User: The target is the gamma-glutamylcyclotransferase AIG2-like domain-containing protein from Oceanospirillaceae.

Target sequence: MEGDYLFVYGSLRPAARGTGNISGADRARELLTEDRHEGAATLPGQLISLGLYPGWLAPERVSDSLSSIAVQGDIYRVDDSILAYLDVYEGCSVSCPPPHEYRRRKAKAKTLSDSEFDVWVYEYIGFEAGISRRYRKVPSNDWLKM

Starting minibinder sequence: PNPELERRLEAIYERVKDNKHARRALYRFASAMRGGTATEAEYRELYEKNRAILIILGDEGMLPVLEELLALALEFQARQ

Modelled complex:
């Protein structure tokens, strides 16, 4: 089956259950079923904390040195209906008014076995949109090891 | 910059900061209010779009906050 893959790095990770309940997260977790889980993976870039949830900055948008530790996450198989809901959940569907805090883009993730996946990921863009003024880098690049 | 507006927005932020989707509604209204050119019709359209989003995400409990944001936007628009 042809399909899309999604890299998740925050509350939608399987190990994040019961942490930081965000409205709509239970529905999102129900869509990301265990049989869709491809495994733990990493993504180049910088994880930031926005308080109760994280953001991922792509390597080209990190103005200082890029961390040598890749961002920790998980890959899920997804389809268009899952992505449509998640676009609303992340506030960047076509029906969501601007400014947008995230955008969905492609990136390359690696599994623990060094297999590469072309994945969707929600990139934090709140700085360009003039939204965010409060964040800090997550030194571990792992939301579960704050 | 309007200090009263910013204080009122900050007060709402403190009530919604733990609700990702209500906080986004706040950002959208704040952006429009700071821009200073939105009409009443544009604020009401923004309200309806955000209302639909909150309903989709199961966040109907935040609709009173959304009504407060609309009222605030219209109040400050009328002063200008």
């Amino acid at each position: 089956m042809e399909g899309d893959y999604l890299f998740v790095y925050g509350s939608l990770r399987p190990a994040a259950r019961g942490t930081g309940n965000i409205s709509g997260a239970d529905r999102a977790r129900e869509l990301l079923t265990e049989d869709r889980h491809e495994g733990a993976a990493t993504l180049p870039g910088q994880l930031i904390s926005l308080g109760l949830y994280p953001g991922w900055l792509a390597p080209e948008r990190v103005s200082d040195s890029l961390s040598s530790i890749a961002v920790q996450g998980d890959i899920y198989r997804v389809d268009d209906s899952i992505l449509a809901y998640l676009d609303v959940y992340e506030g960047c569907s076509v029906s969501c008014p601007p400014p947008h805090e995230y955008r969905r883009r492609k990136a390359k993730a690696k599994t623990l076995s060094d297999s590469e996946f072309d994945v969707w990921v929600y990139e934090y863009i709140g700085f360009e949109a003039g939204i965010s003024r409060r964040y800090r880098k997550v030194p571990s690049n792992d939301w579960l090891k704050m | 910059p309007n200090p009263e507006l910013e204080r009122r927005l900050e007060a709402i932020y403190e009530r919604v900061k733990d609700n990702k989707h209500a906080r986004r509604a706040l950002y959208r209204f704040a952006s429009a209010m700071r821009g200073g050119t939105a009409t009443e019709a544009e604020y009401r359209e923004l309200y309806e779009k955000n209302r639909a989003i909150l309903i989709i995400l199961g966040d109907e409990g935040m609709l009173p906050v959304l009504e407060e944001l609309l009222a605030l936007a219209l109040e400050f628009q009328a002063r200008q």

Advisor: All structures and changes in binding described here are computed predictions, not laboratory measurements.

User: What does H21R do to the binder?

Advisor: His21, on binder helix 2, hydrogen-bonds to the backbone of target Ser23 and rests against Ser23 and Tyr89. With arginine, predicted binding is sharply reduced, and the starting design stays the baseline. The variant cannot be placed reliably on the target, so it is only an inference that a long, charged side chain fits poorly here.

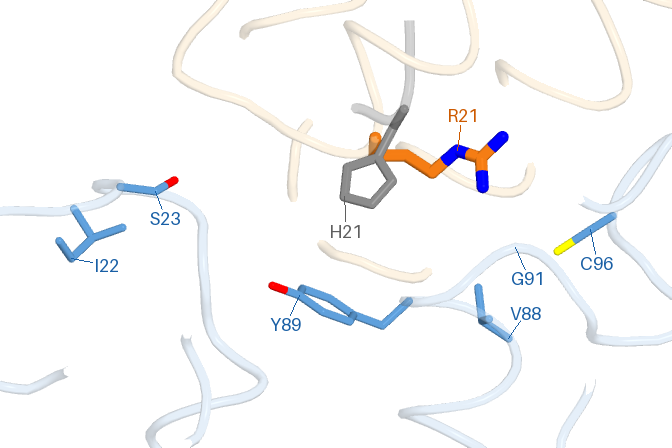
H21R beside target Ser23 and Tyr89, with the old side chain in gray, the new one in orange and target residues in blue. In every panel, a dashed line is a polar contact in that particular model; a bond that most other predictions lack is treated as absent in the text.

User: And R24N?

Advisor: Binder Arg24, on helix 2, forms salt bridges with target Glu90 and Glu101, hydrogen-bonds to the backbone of Tyr89 and Glu90, and touches Tyr102. The variant comes out ahead in the prediction and becomes the baseline. Asn24 only grazes target Gly91 and Glu101, but binder Lys20 now reaches target Tyr102, while binder Arg23 and Arg28 gain hydrogen bonds to the target backbone at Leu50 and Gly91. A shorter side chain may let these neighbours settle more closely.

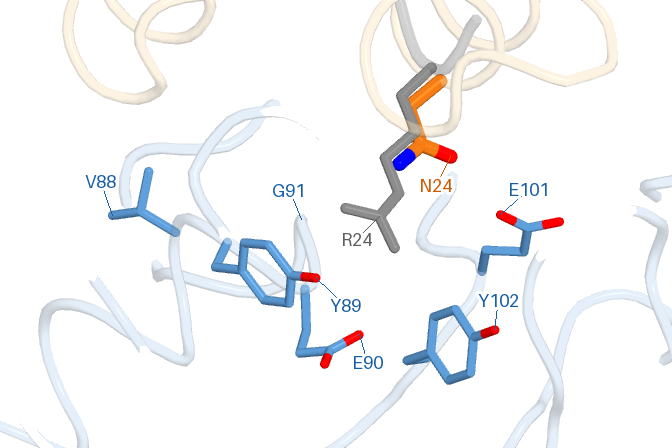
R24N with target Glu90, Gly91, Glu101 and Tyr102.

User: What about N19D?

Advisor: Asn19 sits in a binder loop with no lasting target contact. The mutation is predicted to be advantageous and joins R24N in the baseline. Asp19 makes no lasting contact either, so the contacts do not explain the gain.

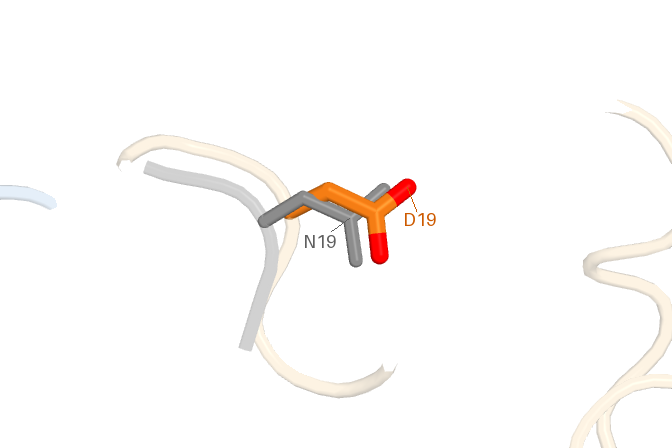
N19D, with no target residue near enough to draw.

User: How does H21L+L46F+D59N fare?

Advisor: Binder His21 and the loop residue Asp59 both hydrogen-bond to target Ser23, while Leu46, on binder helix 3, lies against target Pro97. This variant falls far behind in the prediction and is dropped. No dependable bound arrangement emerges. Altering both partners of target Ser23 may be costly, but the mutations' effects cannot be separated.

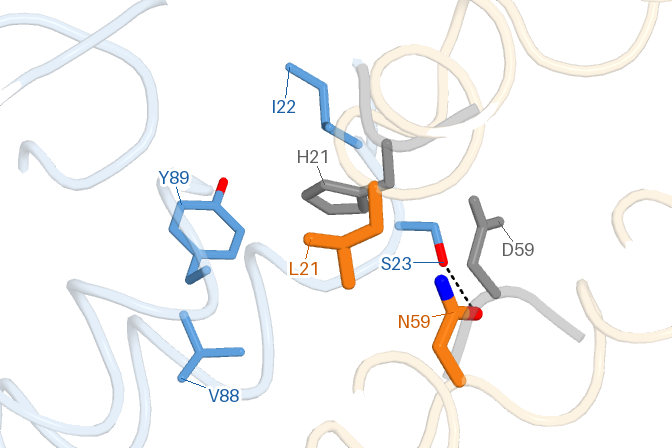
H21L and D59N near target Ile22, Ser23 and Tyr89.

User: What happens with R28L?

Advisor: Arg28, on binder helix 2, hydrogen-bonds to the backbone of target Gly91 and Pro97 and leans on Pro97 and Pro99. The variant is expected to be a much weaker binder, so arginine stays. Leucine keeps only the Pro97 contact. Some contacts appear elsewhere, but binder His21 loses its bond to target Ser23, and binder Arg23 its links to target Leu50 and Glu101. That wider rearrangement may matter more than the local loss.

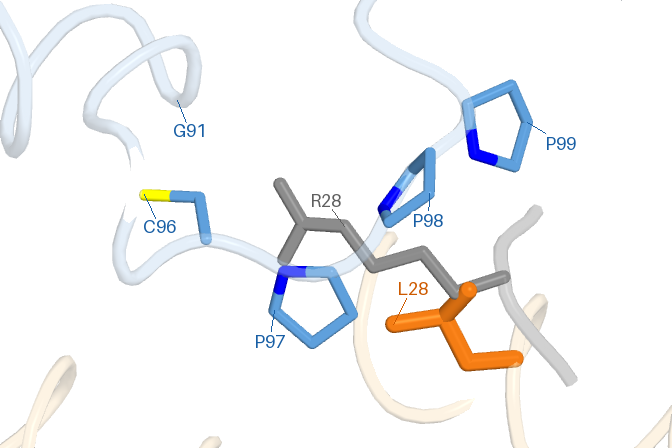
R28L beside target Gly91, Pro97 and Pro99.

User: And L57F?

Advisor: Leu57, on binder helix 3, nestles against target Tyr85, Val88 and Tyr89 and shares a backbone hydrogen bond with target Gly24. Predicted binding is greatly reduced, and the baseline stands. Phenylalanine still reaches that hydrophobic patch, plus target Ser23 and Gly24, but the backbone bond disappears and binder Ile53 leaves target Cys96. The bulkier ring probably displaces the helix.

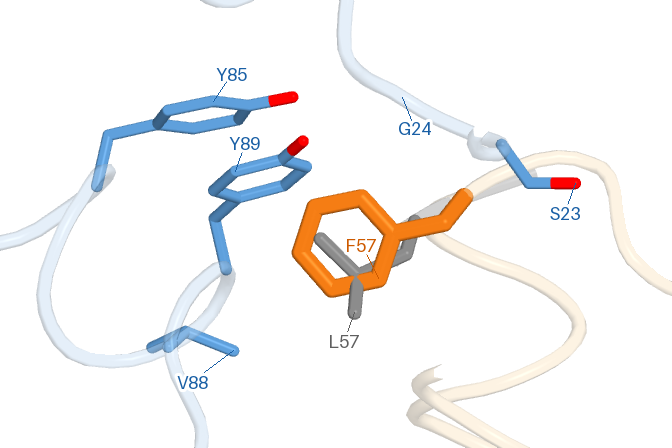
L57F among target Gly24, Tyr85, Val88 and Tyr89.

User: What does R23Q+I53W+D59H do?

Advisor: Arg23, on binder helix 2, hydrogen-bonds to target Tyr53 and the Leu50 backbone and pairs with Glu101. Binder Ile53, on helix 3, touches target Cys96, and binder Asp59 bonds to target Ser23. The combination is predicted to be very damaging and is not kept. Gln23 bonds to target Arg133 instead, Trp53 adds contacts with target Val88 and Gly91, and His59 touches target Ser23 without bonding. Losing the arginine's network is one plausible cause, though binder Leu57 also loses its backbone bond.

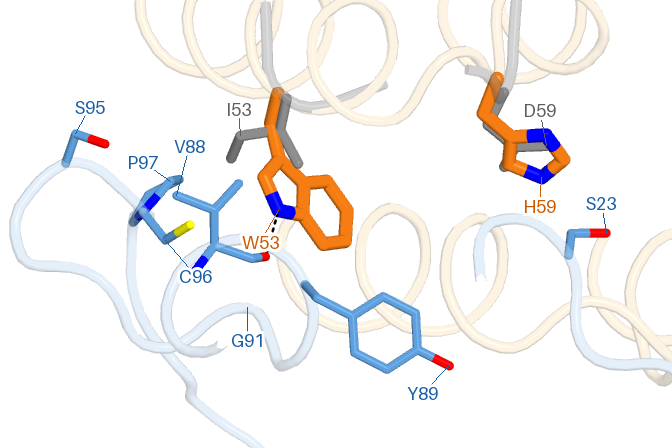
I53W and D59H with target Ser23, Val88, Gly91 and Cys96.

User: What about I56M?

Advisor: Ile56, on binder helix 3, just brushes target Val88. Predicted binding is essentially unchanged, and the baseline keeps isoleucine. Methionine lies against both target Tyr85 and Val88, but that extra hydrophobic contact apparently adds little by itself.

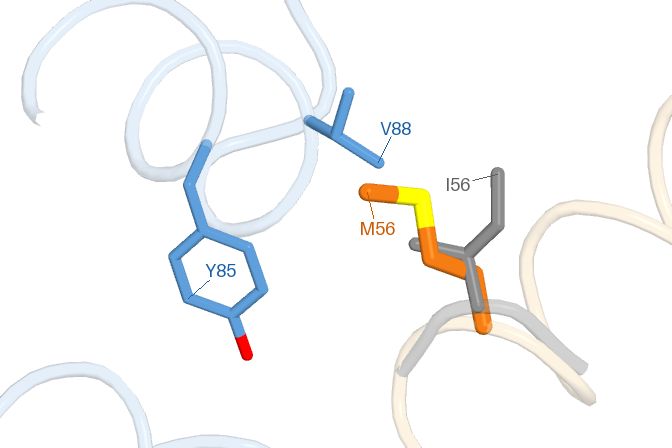
I56M next to target Tyr85 and Val88.

User: And D18L+N24F+I53K?

Advisor: The binder's loop residue Asp18 touches target Leu52, its Asn24 grazes target Glu101, and its Ile53 meets target Cys96. The variant comes out far behind in the prediction, leaving the baseline as it is. Leu18 keeps the same partner, Phe24 presses against target Glu90, Gly91, Glu101 and Tyr102, and Lys53 adds a hydrogen bond to target Ser95. Covering acidic groups with a nonpolar ring may be unfavorable, but no mutation is isolated here.

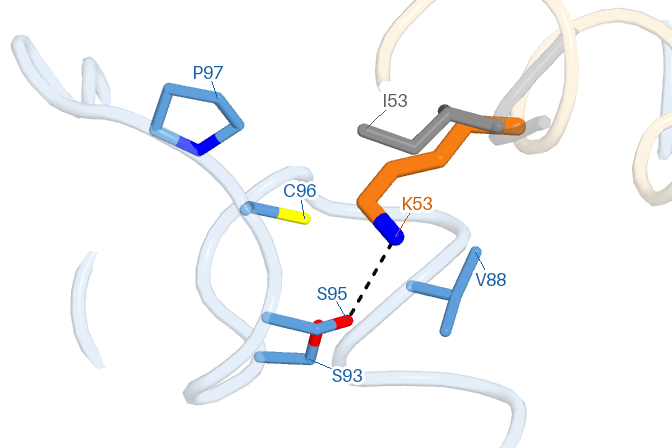
I53K near target Ser95, Cys96 and Pro97.

User: How does L57S fare?

Advisor: Binder Leu57 covers the target's Tyr85, Val88 and Tyr89 patch. With serine, the design is expected to be a far weaker binder, so leucine remains. Ser57 makes only faint contact with target Gly24, and binder Lys20 and His21 lose contacts too. A small polar side chain likely leaves the patch uncovered and loosens the surrounding interface.

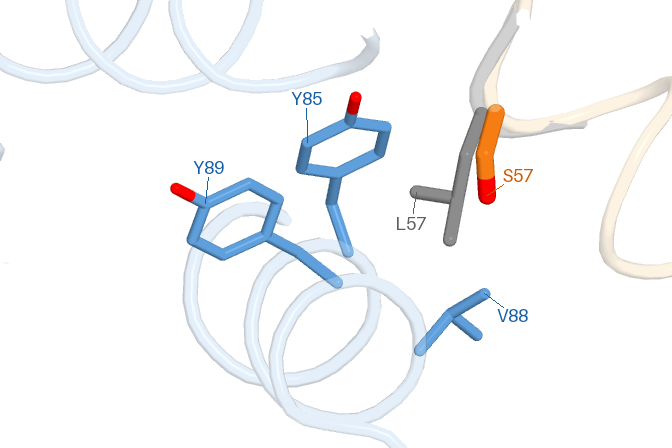
L57S facing target Tyr85, Val88 and Tyr89.

User: What happens with R28S?

Advisor: Binder Arg28 bonds to the target backbone at Gly91 and Pro97. Serine is predicted to be tolerated, with no clear gain, and is not adopted. It skims target Pro97, Pro98 and Pro99, while binder Tyr27 replaces binder Ser31 against Pro99. The arginine's hydrogen bonds therefore look dispensable. Given the leucine result, this position may simply suit polar side chains better than a branched hydrophobic one.

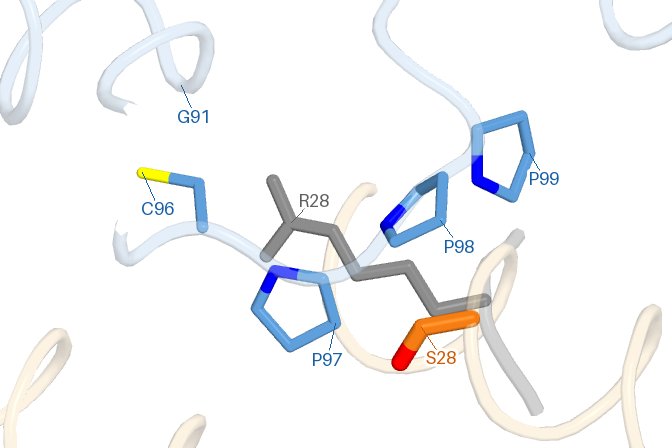
R28S alongside target Pro97, Pro98 and Pro99.

User: And D59H alone?

Advisor: Binder Asp59 touches and hydrogen-bonds to target Ser23. Predicted binding is reduced, so aspartate stays. Histidine keeps both interactions in this variant, which leaves the decline unexplained by the contacts.

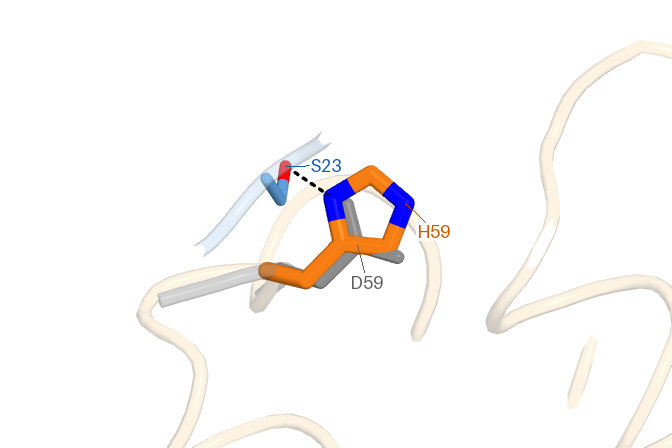
D59H beside target Ser23.

User: What does R23K+Y27M+L46F do?

Advisor: Binder Arg23 links target Leu50, Tyr53 and Glu101. Tyr27, also on binder helix 2, lies against target Glu101 and Ile131, and binder Leu46 against target Pro97. Together the mutations are predicted to be strongly damaging, and none is carried forward. Lys23 keeps only the bond to target Tyr53, Met27 retains only target Ile131, and Phe46 hardly reaches target Pro97. Lysine preserves the charge but probably cannot bridge several partners as arginine's broad tip does, although all three changes may contribute.

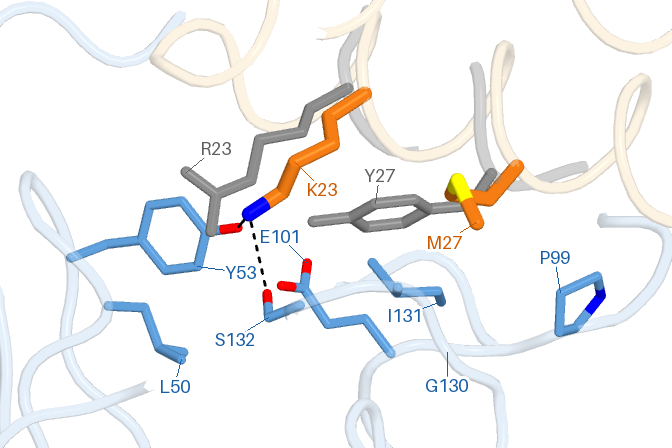
R23K and Y27M with target Leu50, Tyr53, Glu101 and Ile131.

User: What about N2D?

Advisor: Asn2 lies in a loop at the binder's N-terminus, with no persistent target contact. Predicted binding is about the same, and the baseline holds. Asp2 also stays out of contact, which fits the neutral result.

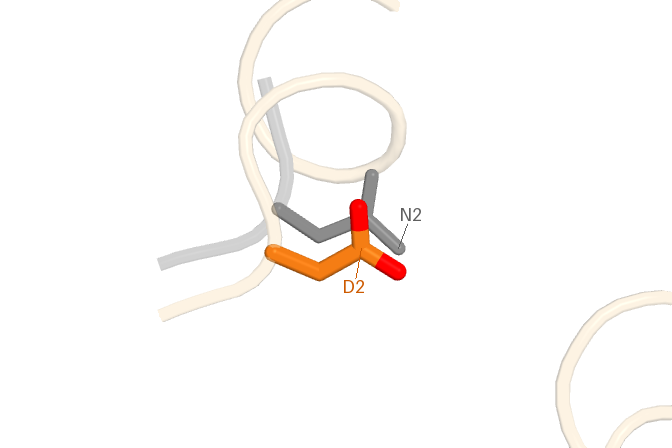
N2D, with no target residue within drawing range.

User: And L57K?

Advisor: Binder Leu57 provides nonpolar contact with target Tyr85, Val88 and Tyr89. Lysine comes out far behind in the prediction and is discarded. Its placement on the target is too uncertain to describe, but a charge probably suits this patch poorly. Together with phenylalanine and serine, it suggests that both size and hydrophobicity matter here.

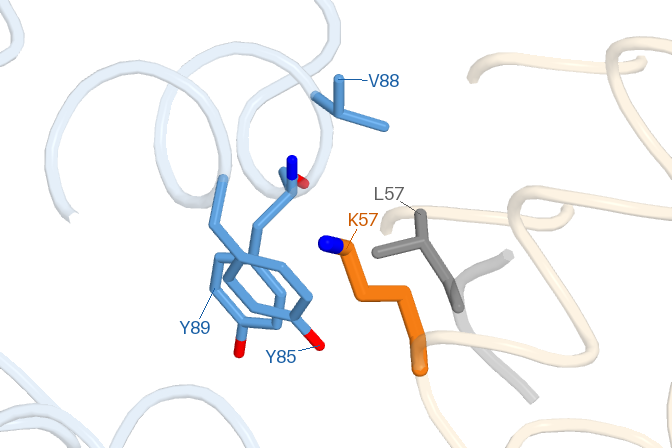
L57K near target Tyr85, Val88 and Tyr89.

User: How does Y13W+N24Q+I56M fare?

Advisor: Tyr13, on binder helix 1, has no stable target contact, while binder Asn24 and Ile56 only brush target Glu101 and Val88, respectively. Predicted binding is improved, and all three mutations enter the baseline. Trp13 lies against target Arg133 and Arg134, Gln24 hydrogen-bonds to target Glu101 and the Glu90 backbone, and Met56 meets target Tyr85 and Val88.

Tryptophan's broad ring suits arginine neighbours, and glutamine reaches farther than asparagine. These gains may outweigh binder Lys17 and Arg34 approaching the target's like-charged Arg134 and Arg133. Since I56M alone is neutral, the benefit probably involves the other mutations, but neither can be credited separately.

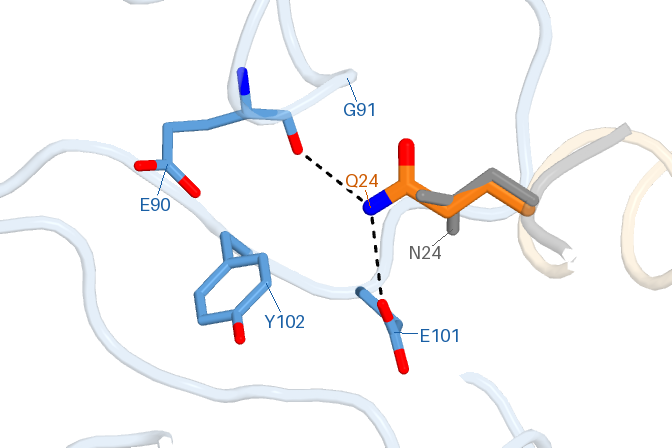
N24Q with target Glu90, Gly91, Glu101 and Tyr102.

User: What happens with K49S?

Advisor: Lys49, on binder helix 3, touches target Pro97. The mutation is predicted to be tolerated without a clear benefit, so the baseline keeps lysine. Serine maintains the contact, suggesting that neither length nor charge is essential here. The like-charge approaches to target Arg133 and Arg134 also disappear, to no evident advantage.

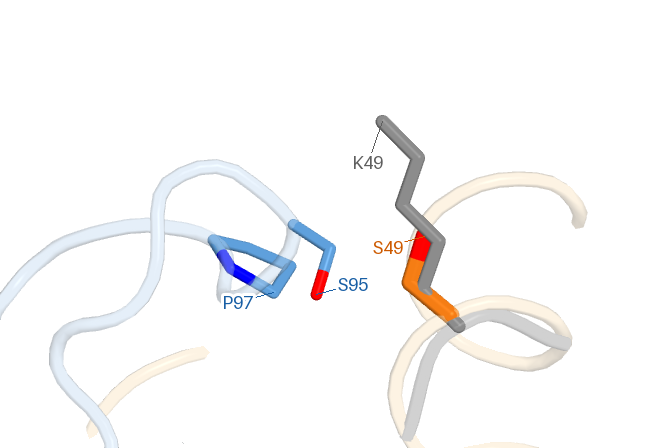
K49S beside target Ser95 and Pro97.

User: And H21N+R23Y+Y27F?

Advisor: Binder His21 bonds to target Ser23, binder Arg23 holds target Leu50, Tyr53 and Glu101, and binder Tyr27 touches target Glu101 and Ile131. The variant is expected to be a much weaker binder and is set aside. Asn21 bonds to the backbone of target Tyr89 instead, Tyr23 shifts to target Arg133, and Phe27 keeps its partners while adding target Pro99. Binder Glu10 also loses its salt bridge to target Arg133. The lost polar links are a likely cause, though no single mutation can be blamed.

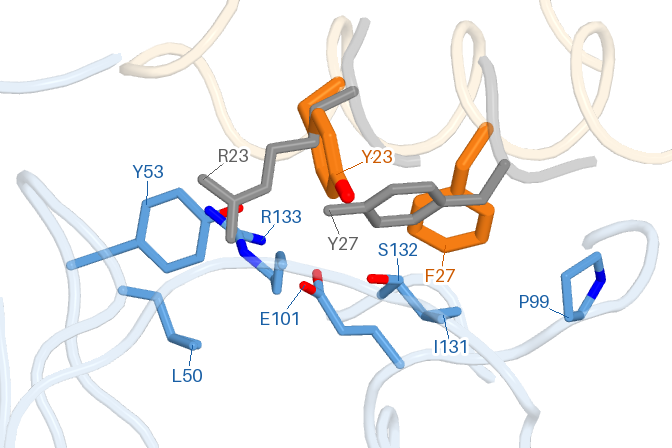
R23Y and Y27F among target Tyr53, Pro99, Glu101, Ile131 and Arg133.

User: Which design is best overall?

Advisor: The design carrying Y13W+N19D+R24Q+I56M, which comes out far ahead of the start in the prediction and has a confidently modelled interface.

Final sequence: PNPELERRLEAIWERVKDDKHARQALYRFASAMRGGTATEAEYRELYEKNRAILIMLGDEGMLPVLEELLALALEFQARQ

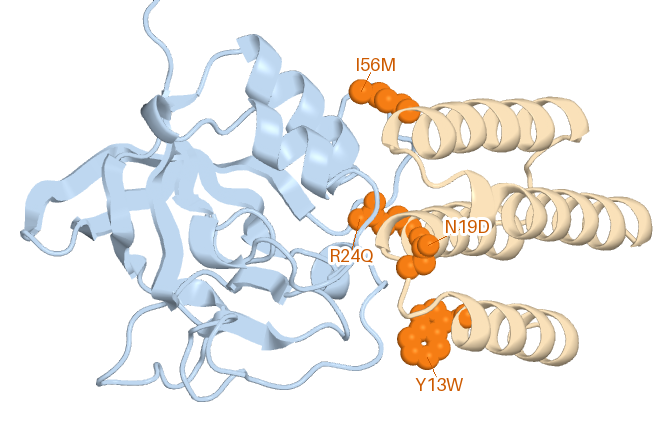
The whole final complex, with the target in pale blue, the binder in pale orange and side chains that differ from the start as orange spheres.

User: What does this target want from a binder?

Advisor: The predictions favor an interface carried by binder helices 2 and 3. The clearest preferences are for binder Leu57 against target Tyr85, Val88 and Tyr89, and for binder His21 and Asp59 around target Ser23. Binder Arg23, bridging target Leu50, Tyr53 and Glu101, also looks important, though it changes only in combinations.

At binder position 24, a neutral amide is favored over arginine despite the acidic neighbours. Gln24 and Trp13 are favored as a set with Met56, and Asp19 helps without a lasting target contact. Binder positions 28 and 49 both accept serine.

On the binder, the predictions argue against phenylalanine, serine or lysine at 57, arginine at 21, leucine at 28, histidine at 59, and combinations that dismantle the polar contacts of His21 or Arg23.